Student: The target is an HPt domain-containing protein from Candida/Metschnikowiaceae: MSQEQKEKLEKSGLVEWSVFSELVAMDEDEEEFSKGLCQTFVNQFKETAQEIDDNLKSKNLEKLSSLGHYLKGSAAALGLKSISTQCERIQNYGHRVNFDNFKPEKDVDEETDEFWITLIQDAVNKAKSGFEESKAALDEYFEDEL

The starting antibody Fv, numbered sequentially along each chain, is: VH: EVQLVQSGAEVKKPGASVKVSCKASGYTFTSAVMYWVRQAPGQGLEWIGEINPRTGVKNFNEKFKSRATLTVDTSTSTAYLELSSLRSEDTAVYYCARSYGDYYWGQGTLVTVSS VL: DIQMTQSPSSLSASVGDRVTITCKASQNVFIALAWFQQKPGKAPKGLIRSGFALQSGVPSRFSGSGSGTDFTLTISSLQPEDFATYYCQQYEGDPSTFGQGTKVEIK

The two are predicted to dock like this:
């Protein structure tokens, strides 16, 4: 990838460059190392997001927490902060912890699981938006659709 | 320099509780998750659970969930593991470990449970 | 729970040998895998994070590779101080889990 492409991705703010640059450095030793990992994450996100949607319907807070943890780790490993931040919310809300004091638009009884599902839905929507934005930047960076 | 310094060895009877401390220095305590791991004599490593000092959120190995309590005191940069209803198979070295960037481990705390 | 299986459980090697240790996960853990070294009576020491990233102060003869379910720790030229037990740990799934360990002994 050209220096110009690297600078554009770094300036986008969509990746933590101190993390992502470690992956890029490995491309010197293994062809398409960083692209391969990003492709794997894209596939993983799509599969896990579907599983999250299914568990939102069944209101399985414990499973949602585990899935949030899973995506948080994978996104963080690539420096995809906008995604990992929202997955942290999914993880914590699934444990019934409102660590960031987020207030839903709807007035939902805080003593119910519906409250936590509402908070998780907001985080999931934002994670999906962050994923679309990050993927578009990565597609441009790699000059290929992931 | 990152350091994790644990409390001293303990000898306990079955049914008792133990509380192991882990004092952190050399980094911002709230920036990293703290793990707890144990190792029975001659055995491998077993993950007990973790606590995020920033959020207070905990995750446990299901095996320990009913008996383990994880807490932090951010004013002293100290994490605590309390294990209740001790049994002889709980005899182990207990470690705290930090997971943010590079991994750092405490020196370990031997807990011996004997009648 | 994600099971981590190391191979071999033990090995004998001489100074200067190339040593390869593998770790297999029962489920995809992406690159959320760490390697640790432990000497008798001592706490574990971090070697590799994210499957490939060498920790500060760790000699360059150590390297990690792999993603998904299959990971490898390589010591390119074994030194006297490398005789120890090595563990992998996955931190992608909940709970986090360790491999059973690989003991590297003097031949």
């Amino acid at each position: 990838m050209s220096q110009e492409q690297k600078e554009k991705l770094e300036k986008s703010g969509l990746v933590e460059w101190s993390v992502f640059s470690e992956l890029v450095a490995m491309d010197e030793d293994e062809e398409e190392f960083s692209k391969g990992l990003c492709q794997t994450f894209v596939n993983q996100f799509k599969e896990t997001a579907q599983e999250i949607d299914d568990n939102l319907k069944s209101k399985n807070l414990e499973k949602l927490s585990s899935l949030g943890h899973y995506l948080k780790g994978s996104a963080a490993a690539l420096g995809l902060k906008s995604i990992s931040t929202q997955c942290e919310r999914i993880q914590n809300y699934g444990h019934r912890v409102n660590f960031d004091n987020f207030k839903p638009e709807k007035d939902v009884d805080e003593e119910t699981d519906e409250f936590w599902i509402t908070l998780i839905q907001d985080a999931v929507n934002k994670a999906k938006s962050g994923f679309e934005e990050s993927k578009a930047a990565l597609d441009e960076y790699f000059e290929d659709e992931l | 320099e990152v350091q994790l310094v644990q409390s001293g060895a303990e000898v306990k009877k079955p049914g008792a509780s133990v509380k192991v401390s882990c004092k952190a220095s050399g980094y911002t305590f709230t920036s990293a998750v703290m793990y707890w791991v144990r190792q029975a004599p001659g055995q491998g490593l077993e993950w007990i659970g973790e606590i995020n000092p920033r959020t207070g959120v905990k995750n446990f190995n299901e095996k320990f969930k009913s008996r383990a309590t994880l807490t932090v005191d951010t004013s002293t940069s100290t994490a605590y593991l309390e294990l209740s209803s001790l049994r002889s198979e709980d005899t182990a070295v207990y470690y705290c470990a930090r997971s943010y960037g590079d991994y750092y481990w405490g020196q370990g705390t031997l807990v011996t449970v004997s009648s | 729970d994600i099971q981590m299986t190391q191979s071999p459980s033990s090995l004998s090697a001489s100074v200067g040998d190339r040593v390869t240790i593998t770790c297999k996960a029962s489920q995809n853990v992406f690159i959320a895998l760490a390697w640790f070294q432990q000497k008798p009576g001592k706490a574990p020491k971090g070697l590799i994070r994210s499957g490939f990233a060498l920790q500060s102060g760790v000699p360059s003869r150590f390297s990690g590779s792999g993603s998904g379910t299959d990971f490898t720790l390589t010591i390119s030229s074994l030194q006297p101080e490398d005789f120890a037990t090595y563990y992998c740990q996955q931190y992608e799934g909940d709970p986090s889990t360790f491999g059973q360990g690989t003991k590297v002994e003097i031949k």

Tutor: Every structure and effect described here comes from comparing computed predictions, not from measurement.

Student: How does VL Ala32→Leu change affinity for the target?

Tutor: It is predicted to raise it. Alanine at this CDR-L1 position has no steady contact, whereas leucine reaches target Gly73 and Ala77. These small helix residues probably leave room for a larger hydrophobic side chain. VL Phe30 loses its contact with target Phe41, but the design wins overall and becomes the parent sequence.

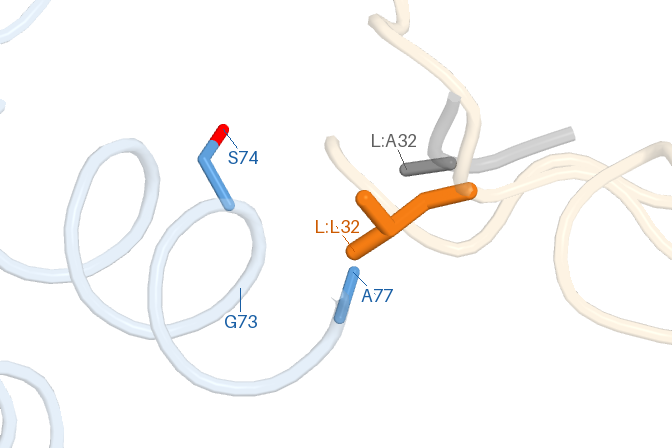
VL Ala32→Leu, with the old side chain gray, the new one orange, and target Gly73, Ser74 and Ala77 blue. Only one of the repeated predictions is pictured each time, with dashes for its possible hydrogen bonds; a bond that most other predictions lack is treated as absent in the text.

Student: Explain what VL Phe52→Met does to binding.

Tutor: It severely impairs predicted binding. In CDR-L2, phenylalanine lies against target Glu22, Leu23, Met26 and Phe33, and methionine keeps only Met26. A flexible chain, although hydrophobic, seems unable to cover this patch as the broad ring does.

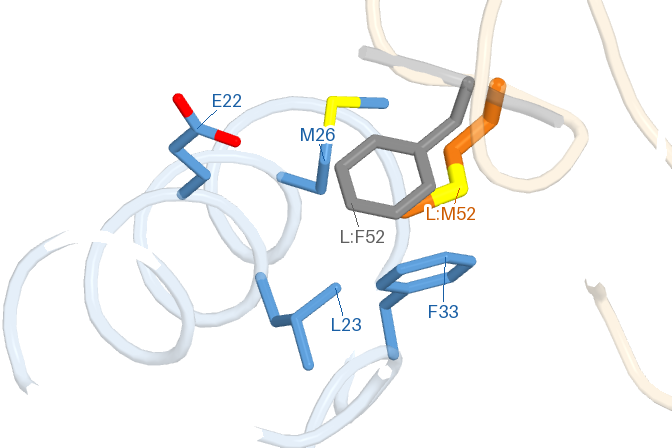
VL Phe52→Met beside target Glu22, Leu23, Met26 and Phe33.

Student: Claim: the VL Phe30→Gln design binds better than the parent sequence. Agree or disagree?

Tutor: Disagree; it is expected to bind far worse. This CDR-L1 phenylalanine nestles among target Leu37, Thr40, Ser74 and Leu78. Polar glutamine probably suits those leucines poorly, though the new complex is too uncertain for its contacts to be read.

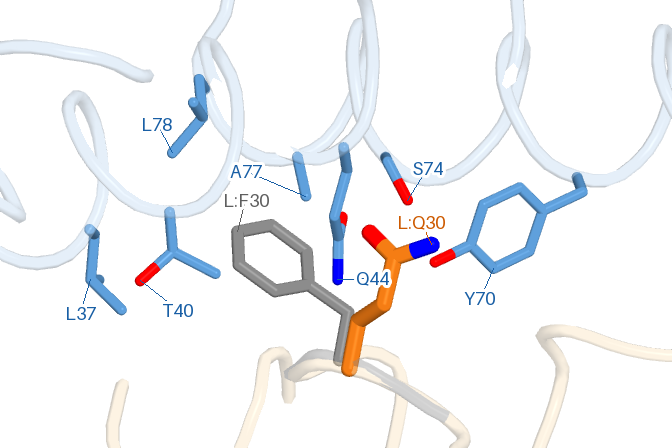
VL Phe30→Gln overlaid on the parent pose, near target Leu37, Thr40, Ser74 and Leu78.

Student: Does VL Ile31→Gln represent an improvement in binding?

Tutor: No, a large predicted regression. Isoleucine, also in CDR-L1, makes nonpolar contact with target Leu37 and Ala77, whose side chains offer an amide no hydrogen-bond partner. That mismatch may be why the glutamine design cannot be placed reliably on the target.

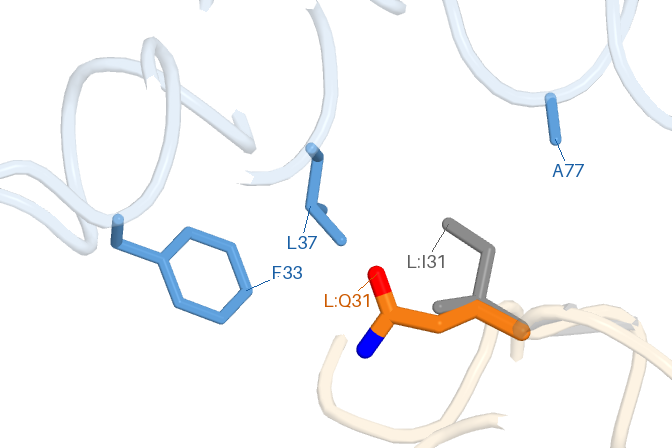
VL Ile31→Gln overlaid on the parent pose, near target Phe33, Leu37 and Ala77.

Student: How does VL Phe30→Val change affinity?

Tutor: It lowers predicted affinity sharply, and no dependable binding arrangement emerges. Valine is hydrophobic but probably too short to span target Leu37, Thr40, Ser74 and Leu78. Together with the glutamine result, this suggests that size and shape matter here.

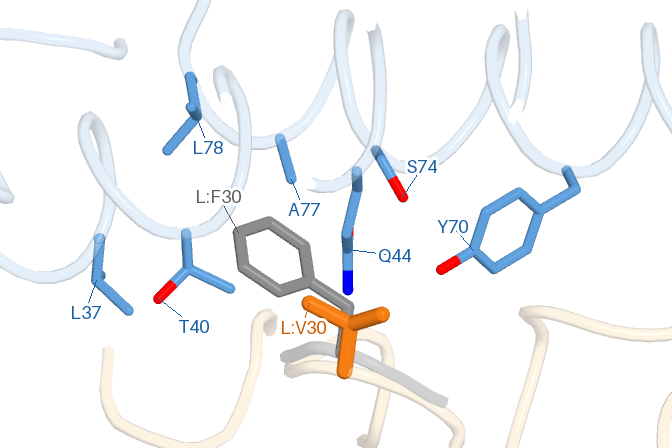
VL Phe30→Val overlaid on the parent pose, near target Leu37, Thr40, Ser74 and Leu78.

Student: Explain what VL Leu32→Lys does to binding.

Tutor: It greatly weakens modelled binding. Lysine still touches target Gly73, trades Ala77 for Ser74, and hydrogen-bonds to Ser74 and the Tyr70 backbone. Elsewhere, VL Glu92 loses its hydrogen bond to target Ser74, and VH Arg54 gains contact with target Phe99. The new bonds probably fail to repay the cost of tucking a charge against the helix.

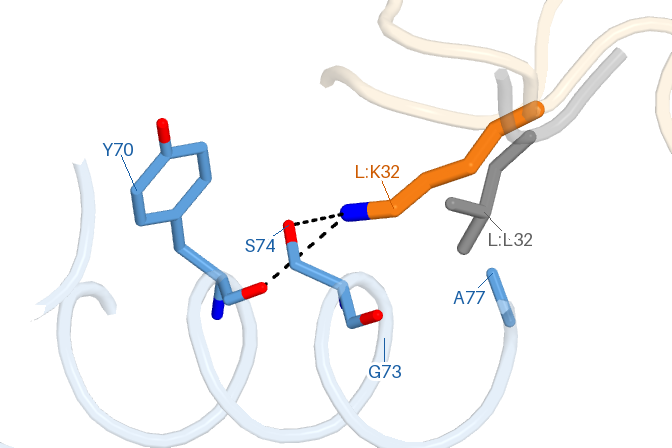
VL Leu32→Lys beside target Tyr70, Gly73, Ser74 and Ala77.

Student: Claim: VL Phe30→Asp gives a better binder than the parent sequence. Agree or disagree?

Tutor: Disagree; computed binding is far worse, with no trustworthy pose. Aspartate removes the ring that meets target Leu37, Thr40, Ser74 and Leu78. Being both short and charged, it is presumably a poor match for this largely nonpolar surface.

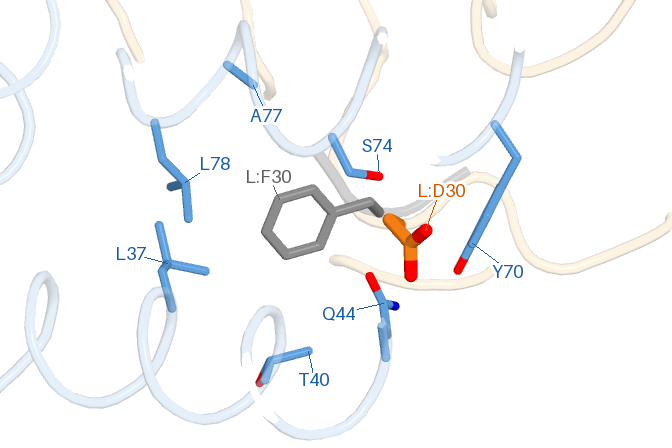
VL Phe30→Asp overlaid on the parent pose, near target Leu37, Thr40, Ser74 and Leu78.

Student: Is VL Glu92→Arg an improvement in binding?

Tutor: Yes, a predicted improvement, and it joins VL Leu32 in the parent sequence. In CDR-L3, both residues rest against target Tyr70 and make a backbone hydrogen bond with His69. Arginine gives up the hydrogen bond to target Ser74 and adds no new partner, so the contacts do not explain the gain.

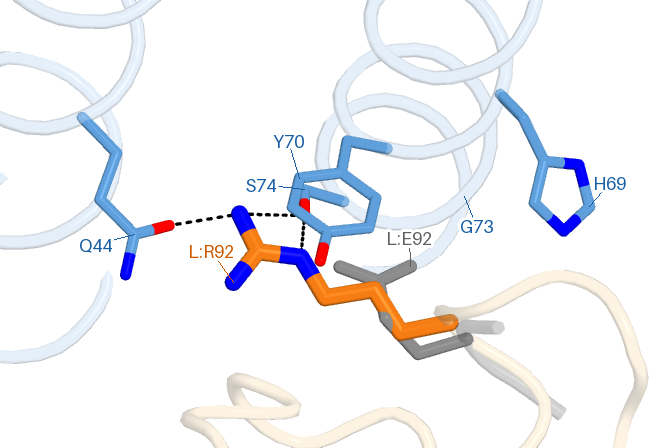
VL Glu92→Arg beside target Gln44, His69, Tyr70 and Ser74.

Student: How does VL Gly93→His change affinity?

Tutor: It is predicted to lower it greatly. This CDR-L3 glycine only grazes target His69. Histidine reaches target Tyr70, and VH Val57 picks up target Val97, but VL Arg92 loses its backbone hydrogen bond with His69. A side chain here may disturb a loop shape that glycine allows.

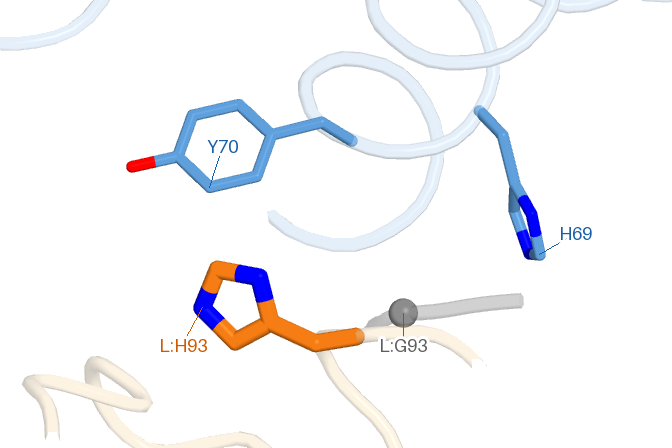
VL Gly93→His beside target His69 and Tyr70.

Student: Explain what VL Gly93→Tyr does to binding.

Tutor: It impairs predicted binding, though less than histidine does. Tyrosine likewise exchanges the faint touch on target His69 for contact with Tyr70, this time without costing the neighbouring hydrogen bond. Losing that bond therefore cannot explain both results; a need for glycine's smallness or flexibility could.

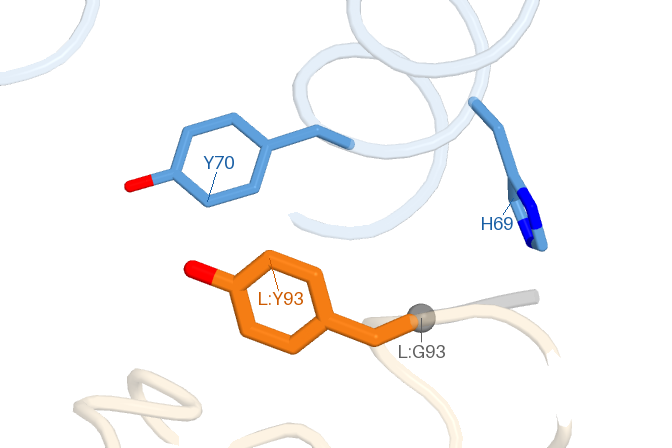
VL Gly93→Tyr beside target His69 and Tyr70.

Student: Claim: the VL Phe52→His design binds better than the parent sequence. Agree or disagree?

Tutor: Disagree; it is modelled to bind much worse. Of target Glu22, Leu23, Met26 and Phe33, only Met26 stays in contact. Histidine is aromatic, but its smaller, more polar ring apparently cannot stand in for phenylalanine on this greasy patch.

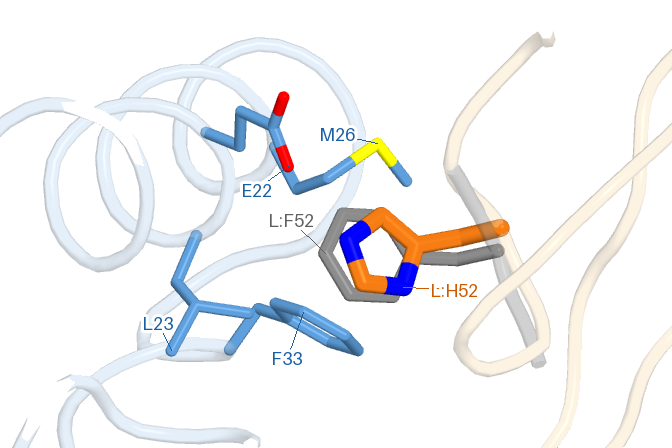
VL Phe52→His beside target Glu22, Leu23, Met26 and Phe33.

Student: Does VL Phe52→Leu improve binding?

Tutor: No, the prediction is a steep regression. Leucine holds target Met26 and Phe33 but loses Glu22 and Leu23, and new contacts from VH Val57 to target His95 and Val97 do not compensate. Like methionine and histidine, it covers less of the patch, which points to the phenyl ring's reach as the important feature.

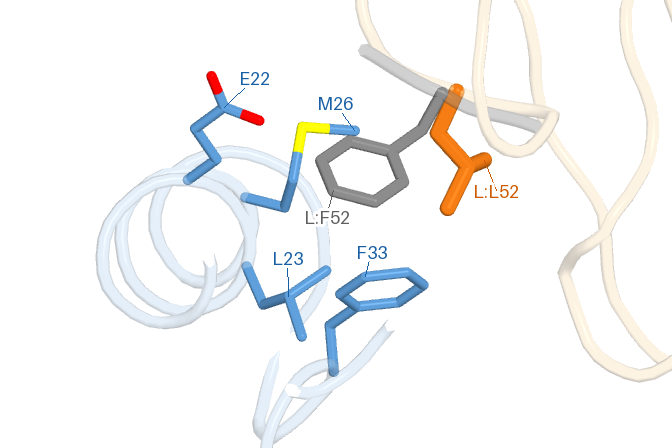
VL Phe52→Leu beside target Glu22, Leu23, Met26 and Phe33.

Student: How does VL Leu32→Tyr change affinity?

Tutor: Computed affinity falls sharply. Leucine sits against target Gly73, whereas the tyrosine design adopts a different pose, with the new side chain hydrogen-bonded to target Glu140. The ring is probably too bulky for the original space.

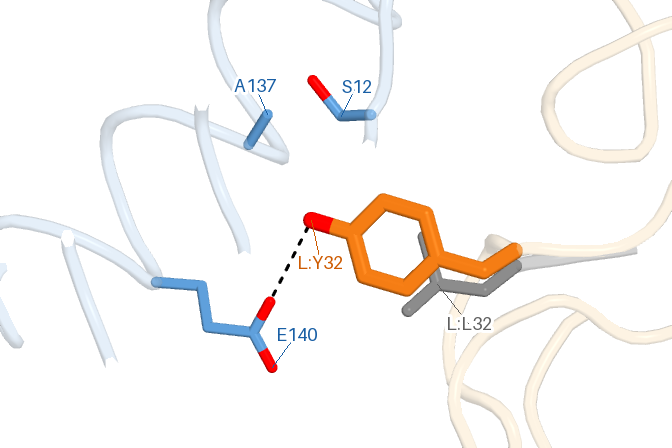
VL Leu32→Tyr with the parent binder overlaid on the new pose, near target Ser12, Ala137 and Glu140.

Student: Explain what VL Ser50→His does to binding.

Tutor: It enhances predicted binding, and the edit is kept. In CDR-L2, serine scarcely reaches target Ala77, while histidine settles against it. VL Phe30 gains target Gln44 and Tyr70 but loses Leu37, VL Leu32 gains Tyr70, and VL Arg92 loses its backbone bond with His69. Filling the gap by Ala77 plausibly helps, though these surrounding shifts may also contribute.

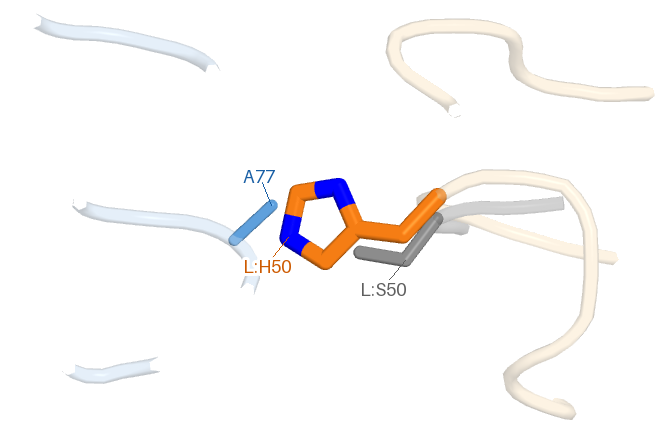
VL Ser50→His beside target Ala77.

Student: Which design is best overall?

Tutor: The one with VL Ala32→Leu/Ser50→His/Glu92→Arg, which has a confidently modelled interface and is predicted to bind far better than the start: VH: EVQLVQSGAEVKKPGASVKVSCKASGYTFTSAVMYWVRQAPGQGLEWIGEINPRTGVKNFNEKFKSRATLTVDTSTSTAYLELSSLRSEDTAVYYCARSYGDYYWGQGTLVTVSS VL: DIQMTQSPSSLSASVGDRVTITCKASQNVFILLAWFQQKPGKAPKGLIRHGFALQSGVPSRFSGSGSGTDFTLTISSLQPEDFATYYCQQYRGDPSTFGQGTKVEIK

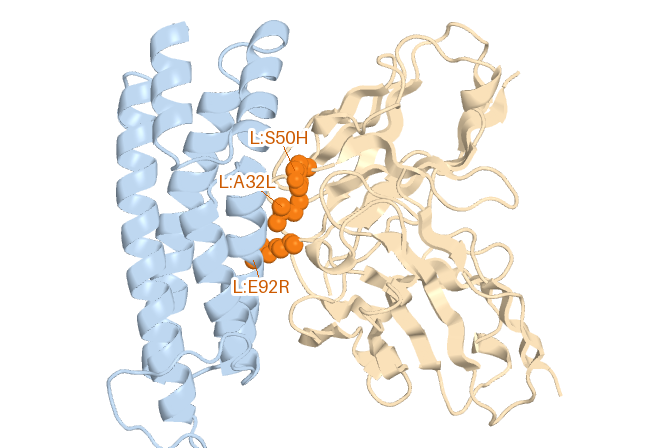
The final complex, with the target pale blue, the binder pale orange, and VL Leu32, His50 and Arg92 as orange spheres.

Student: What does this target want from a binder?

Tutor: The predictions favor closely fitted hydrophobic contact with its helices, carried mainly by VL. That means Phe30 by target Thr40 and Leu78, Ile31 on Leu37 and Ala77, and Phe52 across Leu23, Met26 and Phe33. They also favor a medium-sized nonpolar residue, leucine, at VL position 32, along with histidine at 50, arginine at 92 and glycine at 93.

Around these, VL Arg49 and VH Arg54 form salt bridges with target Glu22 and Glu88 respectively, while VH Thr55 and Val57 touch target Phe99 and Asn92, though no edit tests their importance.

In VL, the predictions argue against smaller or more polar replacements for Phe30 and Phe52, glutamine at 31, lysine or tyrosine at 32, and bulky rings at 93, even where the replacement makes new contacts.